Researcher: How does a small helical binder grip a surface that mixes exposed hydrophobic patches with long, charged side chains? The target is the bacterial enamine deaminase RidA.

Target sequence: MRTLLPEGWPRPKGYANGIEADGRLVFVAGQIGWTPEGVFEANTLSAQFAQTLDNTLAILREANAGPEHIARMTWYITDKRAYLGSLAEIGAIWREKMGRNFPAMAVVEVKALIEDAALIEIETTAVVPR

Starting binder: QNDEEISVEELERLLRSLEKAADQLEELMAEEDPDEGAIDFILGPFGQVARAAGDALEAAAEALSPEEVEYYRKYIEELERRVEEKRQ

Co-folded model of the target and the binder:
């Protein structure tokens, strides 16, 4: 994958402005912070984020993909201030599960997610070299 | 709880987030092979957390003494300076 940045633009912090990739496309449906059995064991944004990433990575493994193949993520959260108040925890979880991989990302606050207990949903696209 | 008490609780939560973020940056930067990604993940939104803390301080101002307001304002500024010094 190749990180894209127009000449003279400032370096983005904790994401890529663009990713160019060639290979097999892997589309992961929006994942939420429940167990594979549909149980919300956690009630904090950071704990649900951890479970959401685990679910996402488990699906990617079915395509022989890992965090290094993720080109795009979109985060849907229900509480912007909970996100800002969990910054250190989210960063530590990212480092543990994503390592030093930086996809093109967006984080947006939405009025609600379809599951009432969900605090975060993440939509992921990966590209695996042939 | 009234609006001022809720705002003080929010202020304290955001200040703890800023403190934890600043502390985590120090730990990450002290590592033998610093993880630029983890550092950037904290640095990117840090300014928004500080702004949110400032907004919460403004909302809580009537529940605080003038001395407390000045203390919190200086503390937010100190945490911002700590992080700015590490943006090398």

Modeller: The site is mostly helical, with neighbouring loops that carry arginine and lysine. All structures and binding effects here come from computation, not from experiment. Each trial changes the binder and is compared with the parent sequence, the best design up to that point.

Researcher: If the binder carried Asp40→Tyr, would its predicted binding get stronger?

Modeller: No, it is predicted to weaken sharply. Asp40, in the binder's second helix, forms a salt bridge with target Arg11 and rests against Lys13. Tyrosine brings bulk and no charge to this positive loop, which may explain why no reliable bound arrangement emerges.

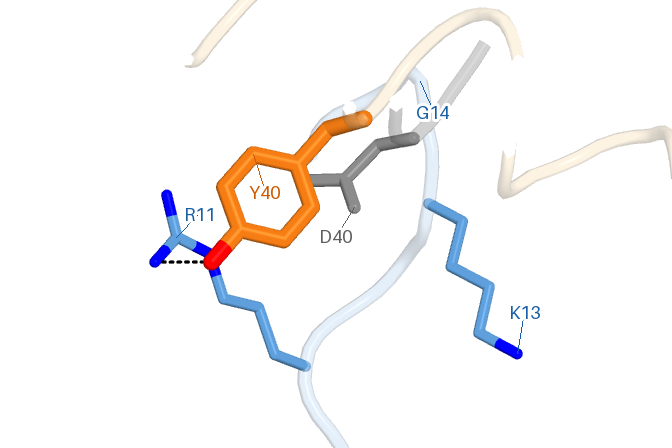
Asp40→Tyr near target Arg11, Lys13 and Gly14, with the old side chain gray, the new one orange and target residues blue. Dashes in these pictures mark polar contacts in a single prediction; a bond that most other predictions lack is treated as absent in the text.

Researcher: Is binding lost with Asp35→Asn, Ser17→Glu and Asn2→Gln together?

Modeller: Yes, predicted binding declines steeply, and the placement becomes uncertain. Binder loop residue Asp35 pairs with target Arg95 and Arg100, first-helix Ser17 hydrogen-bonds to the backbone of target Leu84, and Asn2 has no consistent partner. Lost charge or added bulk could be responsible, but this trial cannot separate them.

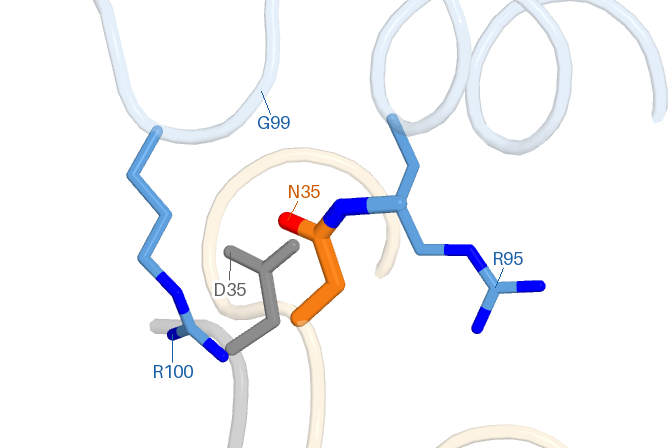
Asp35→Asn beside target Arg95 and Arg100.

Researcher: How does Phe41→Ile affect recognition of the target?

Modeller: Recognition suffers badly in the prediction, which finds no dependable complex. Phe41, in the second helix, lies against target Gly14, Ile90 and Gly91. Glycines leave backbone exposed, and a flat ring probably covers it better than a shorter, branched side chain.

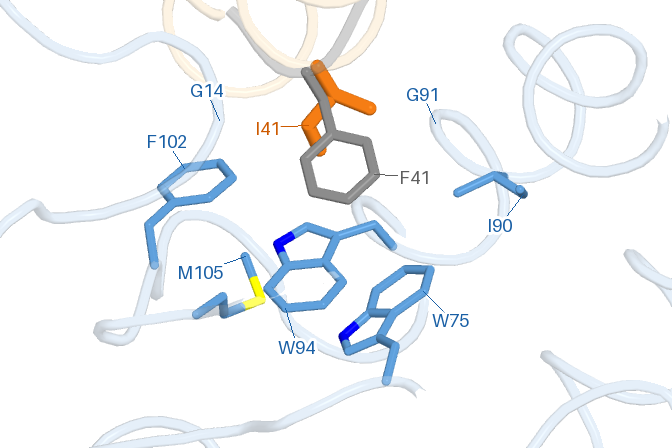
Phe41→Ile among target Gly14, Ile90 and Gly91.

Researcher: Is it true that Ser17→Gln alone would leave binding unaffected?

Modeller: No, predicted binding drops a long way, with no convincing fit. Serine sits against target Gly85 while bonding to the Leu84 backbone. Glutamine can also form hydrogen bonds, but may be too long for that space.

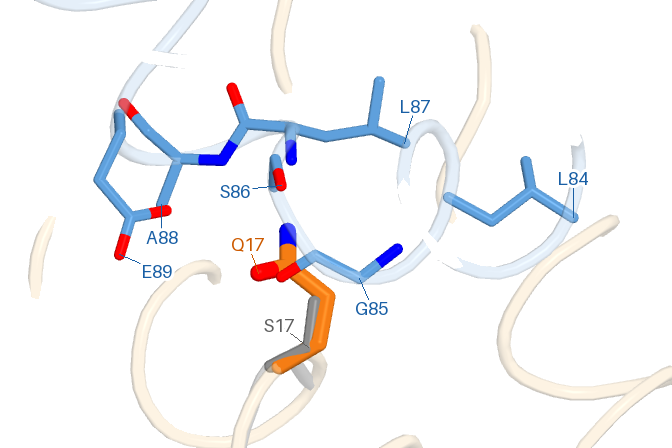
Ser17→Gln facing target Leu84 and Gly85.

Researcher: True or false: Glu31→Gln, Gln48→Lys and Ala52→Arg together strengthen binding.

Modeller: False; computed binding gets much weaker, and the binder's position is unresolved. In the parent sequence, loop residue Glu31 pairs with target Arg95, while second-helix Gln48 meets target Leu84 and Ala52 grazes Arg81. All the changes make the binder more positive against an already positive surface, a plausible shared cause.

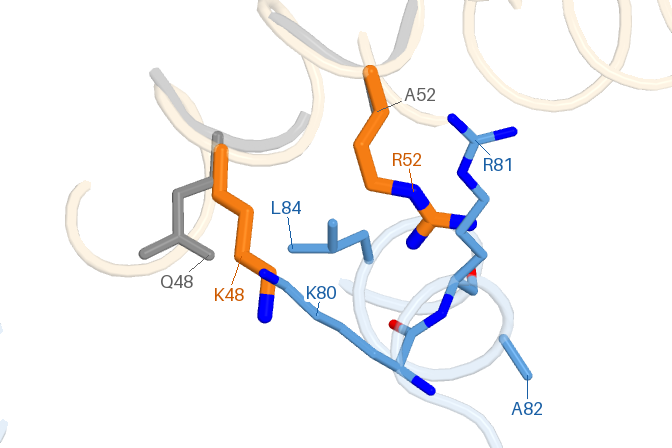
Ala52→Arg and Gln48→Lys, overlaid on the parent's pose, near target Lys80, Arg81 and Leu84.

Researcher: Would Asp33→Gln make binding stronger?

Modeller: No, it is expected to weaken greatly. Asp33, in the binder's loop, holds target Arg100 through a salt bridge and a backbone hydrogen bond. Neutral glutamine cannot supply the charge pairing, and no trustworthy complex appears.

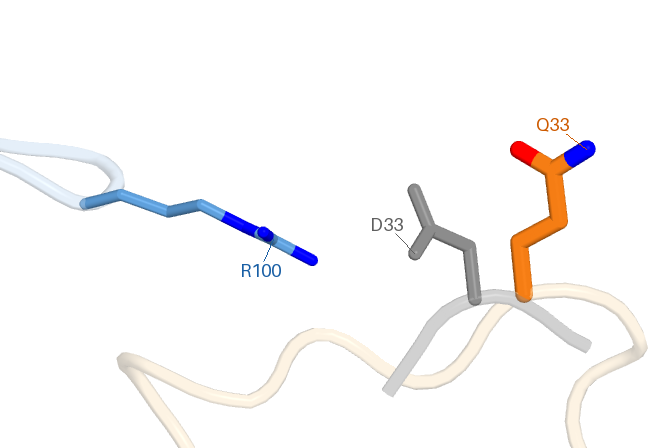
Asp33→Gln beside target Arg100.

Researcher: Do we lose binding with Asp40→Glu?

Modeller: Yes, modelled binding declines, though less than with tyrosine, and the placement is again doubtful. The charge is kept, so aspartate's shorter reach probably matters too in meeting target Arg11 and Lys13.

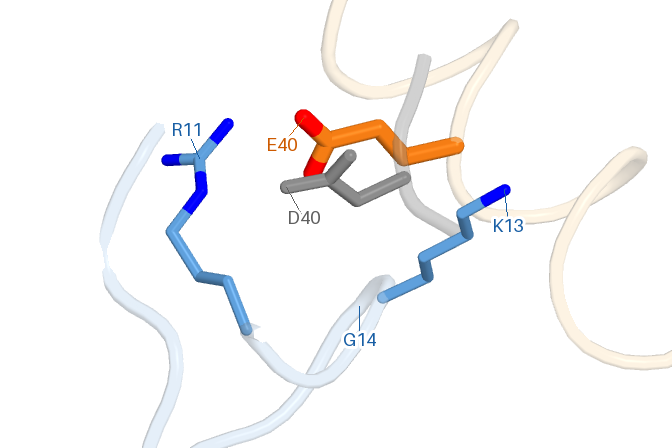
Asp40→Glu near target Arg11 and Lys13.

Researcher: Help me understand what Asp33→Ser does to recognition.

Modeller: Predicted recognition suffers heavily, without a settled bound position. Small serine fares as poorly as longer glutamine, which suggests that the negative charge facing target Arg100 is what counts.

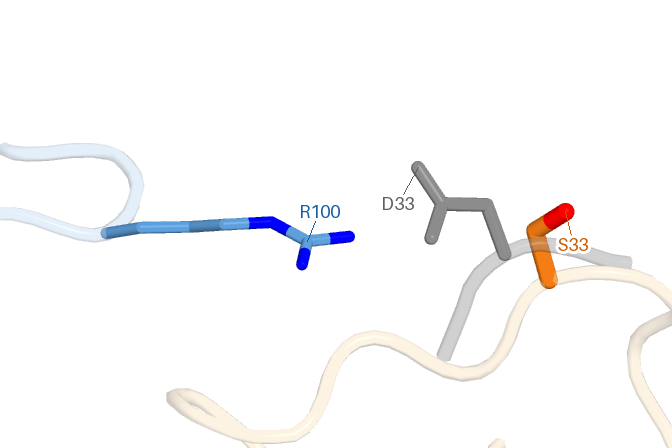
Asp33→Ser beside target Arg100.

Researcher: Would Ser17→Gly leave binding unaffected?

Modeller: No, predicted binding rises substantially, and this becomes the parent sequence. The hydrogen bond to target Leu84 disappears, and glycine only brushes target Gly85. Binder Leu14 now reaches target Arg81, while binder Phe41 leaves Gly14. Given the glutamine result, I infer that the helices fit best with minimal bulk here, even at the price of a hydrogen bond.

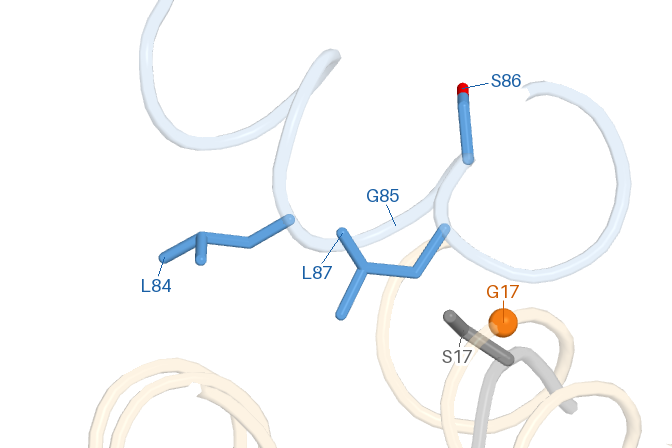
Ser17→Gly opposite target Leu84 and Gly85.

Researcher: True or false: Phe41→Trp, Gly44→Glu and Gln48→Leu, all in the second helix, strengthen binding.

Modeller: False; predicted binding gets far weaker. Tryptophan keeps target Leu87, Ile90 and Gly91, trades Tyr83 for Trp75, and hydrogen-bonds to the Leu87 backbone. Glu44 settles against target Lys13, while Leu48 loosens the contact with target Leu84. These contacts don't explain so large a loss, and no single change can be blamed.

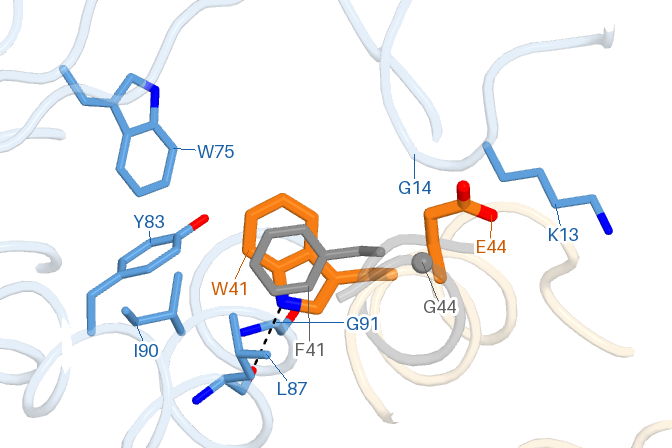
Phe41→Trp and Gly44→Glu near target Lys13, Trp75, Leu87 and Ile90.

Researcher: If the binder carried Val49→Ala, would it bind more strongly?

Modeller: Yes, it is predicted to, and the change is kept. This second-helix position gives up target Leu87 but retains Leu84. Binder Phe41 shifts off Leu87 toward target Gly14, Trp75 and Trp94, and binder Asp33 loses its backbone hydrogen bond. A smaller side chain perhaps lets the helix seat more comfortably.

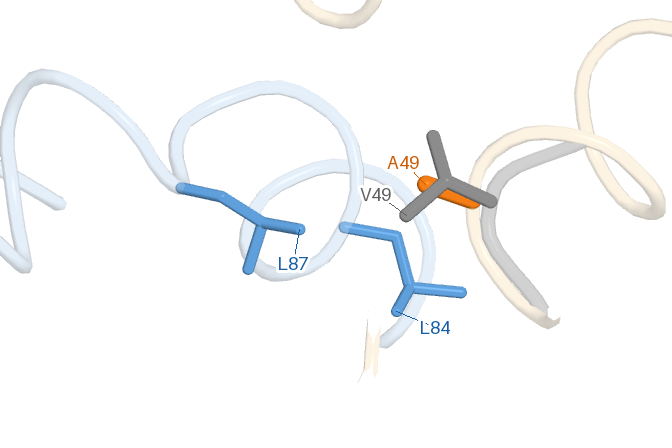
Val49→Ala against target Leu84 and Leu87.

Researcher: Is binding lost with Lys20→Ala?

Modeller: No, it's preserved in the prediction, but without a gain the parent sequence keeps lysine. The first helix loses its salt bridge to target Glu89, alanine just skims target Ala88, and binder Asp33 regains its backbone bond. That salt bridge seems dispensable, perhaps because water competes for it.

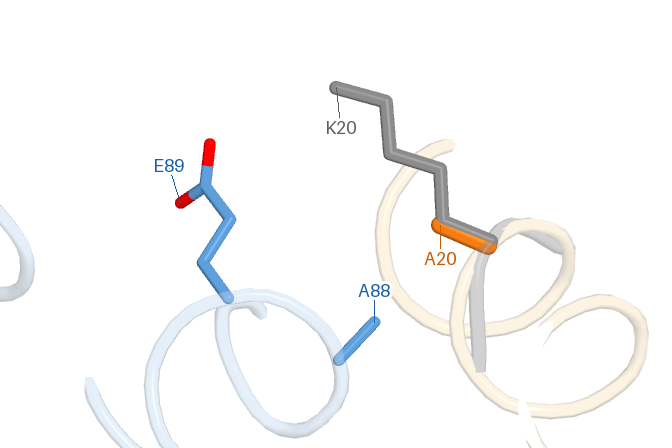
Lys20→Ala near target Ala88 and Glu89.

Researcher: What is the effect of Leu14→Val on recognition?

Modeller: Modelled recognition suffers. Leucine, in the first helix, leans on target Arg81, whereas valine makes no lasting contact. It is probably too short to reach the arginine's hydrocarbon stem.

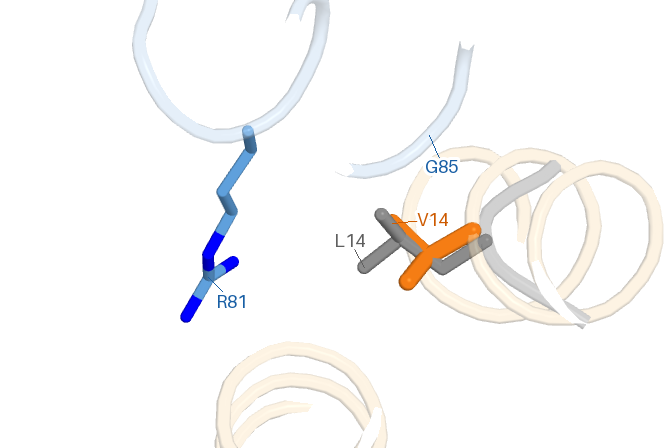
Leu14→Val near target Arg81 and Gly85.

Researcher: Is it true that Asp55→Gln leaves binding unaffected?

Modeller: Yes, essentially unaffected by prediction, so the parent sequence stands. Either side chain at this second-helix position only grazes target Arg81. Binder Asp35 and Ala38 gain contact with target Arg95, to no evident benefit.

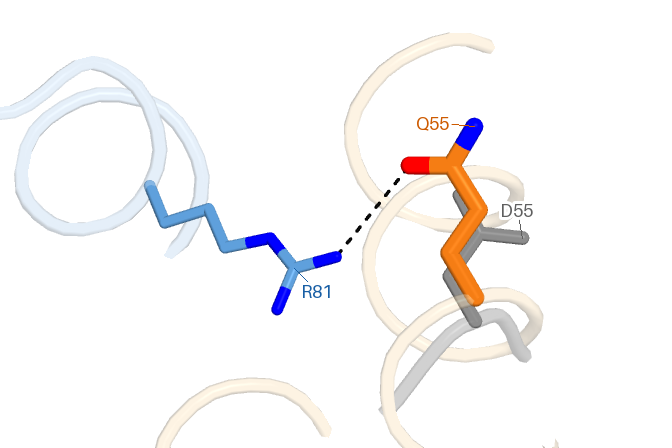
Asp55→Gln near target Arg81.

Researcher: True or false: Arg13→Phe, Gln24→Phe and Pro45→Gly together strengthen binding.

Modeller: True, predicted binding improves, and all three are carried forward. Where the old first-helix residues made only glancing contact, Phe13 covers target Ala82 and Gly85, and Phe24 covers Ala88, Gly91 and Ala92. Second-helix Gly45 eases off target Leu87. Binder Asp33 recovers its backbone bond to target Arg100, while Asp35 loses its salt bridge there. Rings lying over small residues plausibly bury more surface, but the credit belongs to the set.

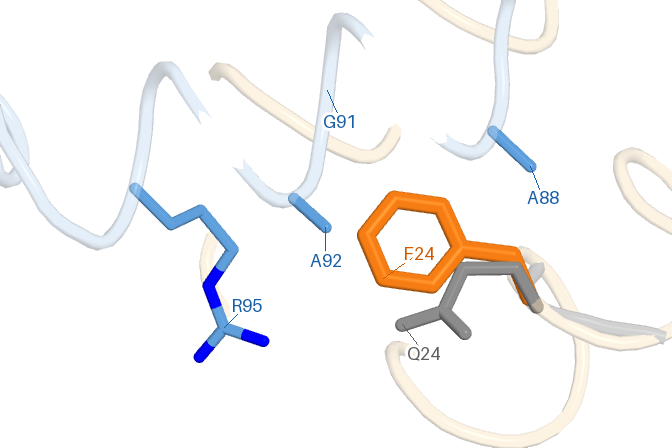
Gln24→Phe over target Ala88, Gly91 and Ala92.

Researcher: Would Glu10→Asp, Pro34→Phe and Ala56→Asn make binding stronger?

Modeller: No, it would weaken markedly, the prediction says. First-helix Asp10 keeps the salt bridge to target Arg81, second-helix Asn56 loses a faint contact with it, and Phe34, like proline, hardly meets target Arg100. However, binder Asp33 and Asp35 both let go of Arg100. Replacing the rigid proline may unsettle their loop, though that change isn't tested alone.

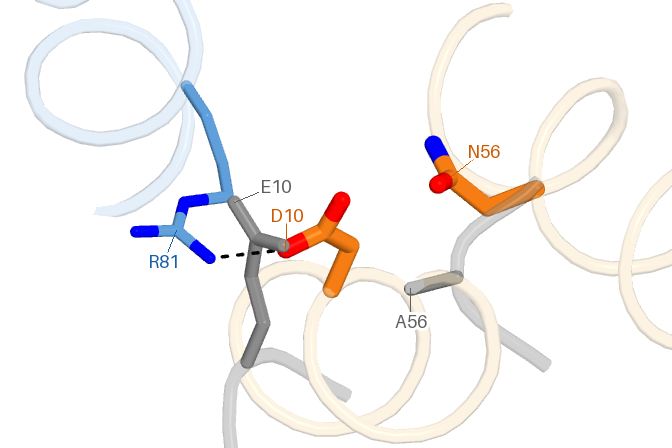
Glu10→Asp and Ala56→Asn around target Arg81.

Researcher: Is binding lost with Gly37→Phe, Ile42→Tyr and Ala56→Gln in the second helix?

Modeller: Yes, computed binding declines. Phe37 reaches target Phe102, position 42 moves from target Leu87 to Gly91, and Gln56 hydrogen-bonds to target Arg81. Meanwhile binder Asp35 and Ala38 lose interactions with target Arg95, and binder Phe41 leaves Tyr83. The added bulk may collectively displace better interactions.

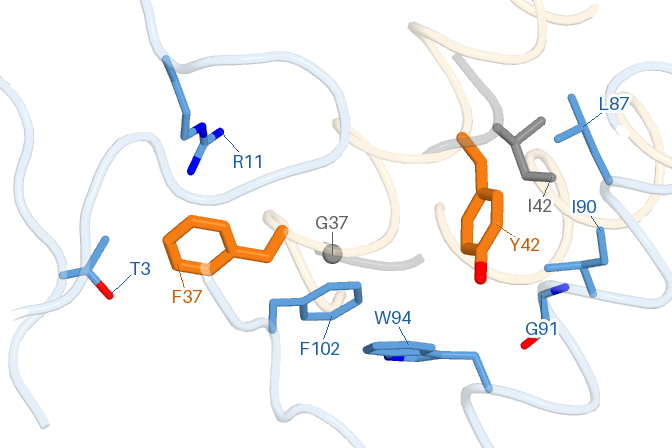
Ile42→Tyr and Gly37→Phe near target Leu87, Gly91 and Phe102.

Researcher: How does Asp55→Arg affect recognition?

Modeller: Predicted recognition suffers, so aspartate stays. Arginine brings positive charge close to target Lys80. Since neutral glutamine is tolerated here, repulsion is a likelier cause than the missing acid.

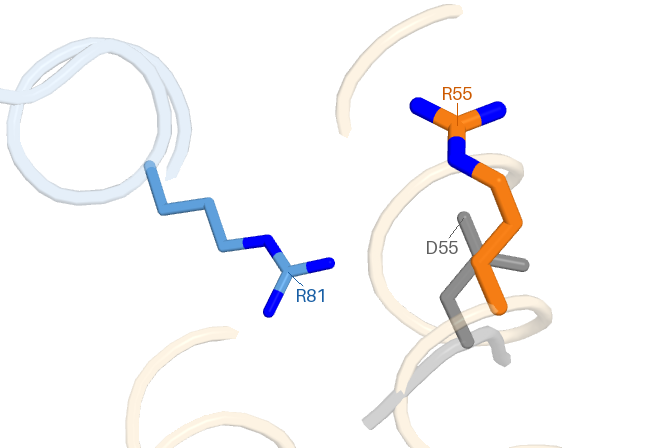
Asp55→Arg near target Arg81.

Researcher: Which design comes out best overall?

Modeller: The one carrying Arg13→Phe, Ser17→Gly, Gln24→Phe, Pro45→Gly and Val49→Ala. Its predicted binding is far better than the starting binder's, with a confidently modelled interface.

Final binder: QNDEEISVEELEFLLRGLEKAADFLEELMAEEDPDEGAIDFILGGFGQAARAAGDALEAAAEALSPEEVEYYRKYIEELERRVEEKRQ

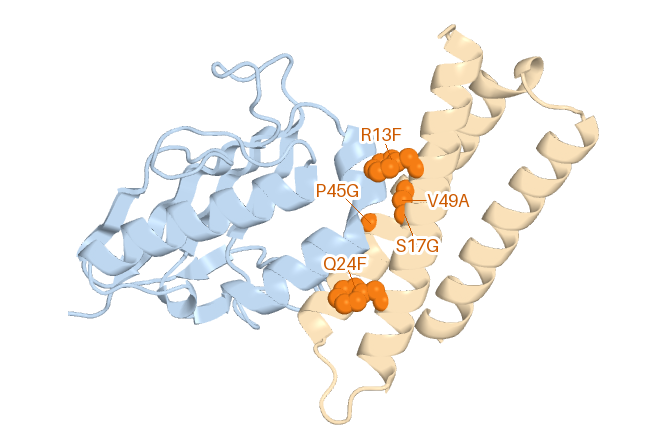
The final complex, with the target pale blue, the binder pale orange and the side chains that differ from the start as orange spheres.

Researcher: So what does this target want from a binder?

Modeller: The predictions favor a hydrophobic centre bordered by acids. On the binder, they favor aspartate at 33 for target Arg100 and at 40 for target Arg11. Binder Glu10, Glu31 and Asp35 also pair with arginines, though none is tested alone.

In the centre, they favor phenylalanine at 41 against target Ile90 and Gly91, leucine at 14 against target Arg81, glycine at 17 and alanine at 49. Phenylalanines at 13 and 24 with glycine at 45 are favored as a group. They disfavor bulk at 17, resizing Asp40, neutralising Asp33 and adding positive charge near target Lys80 and Arg81.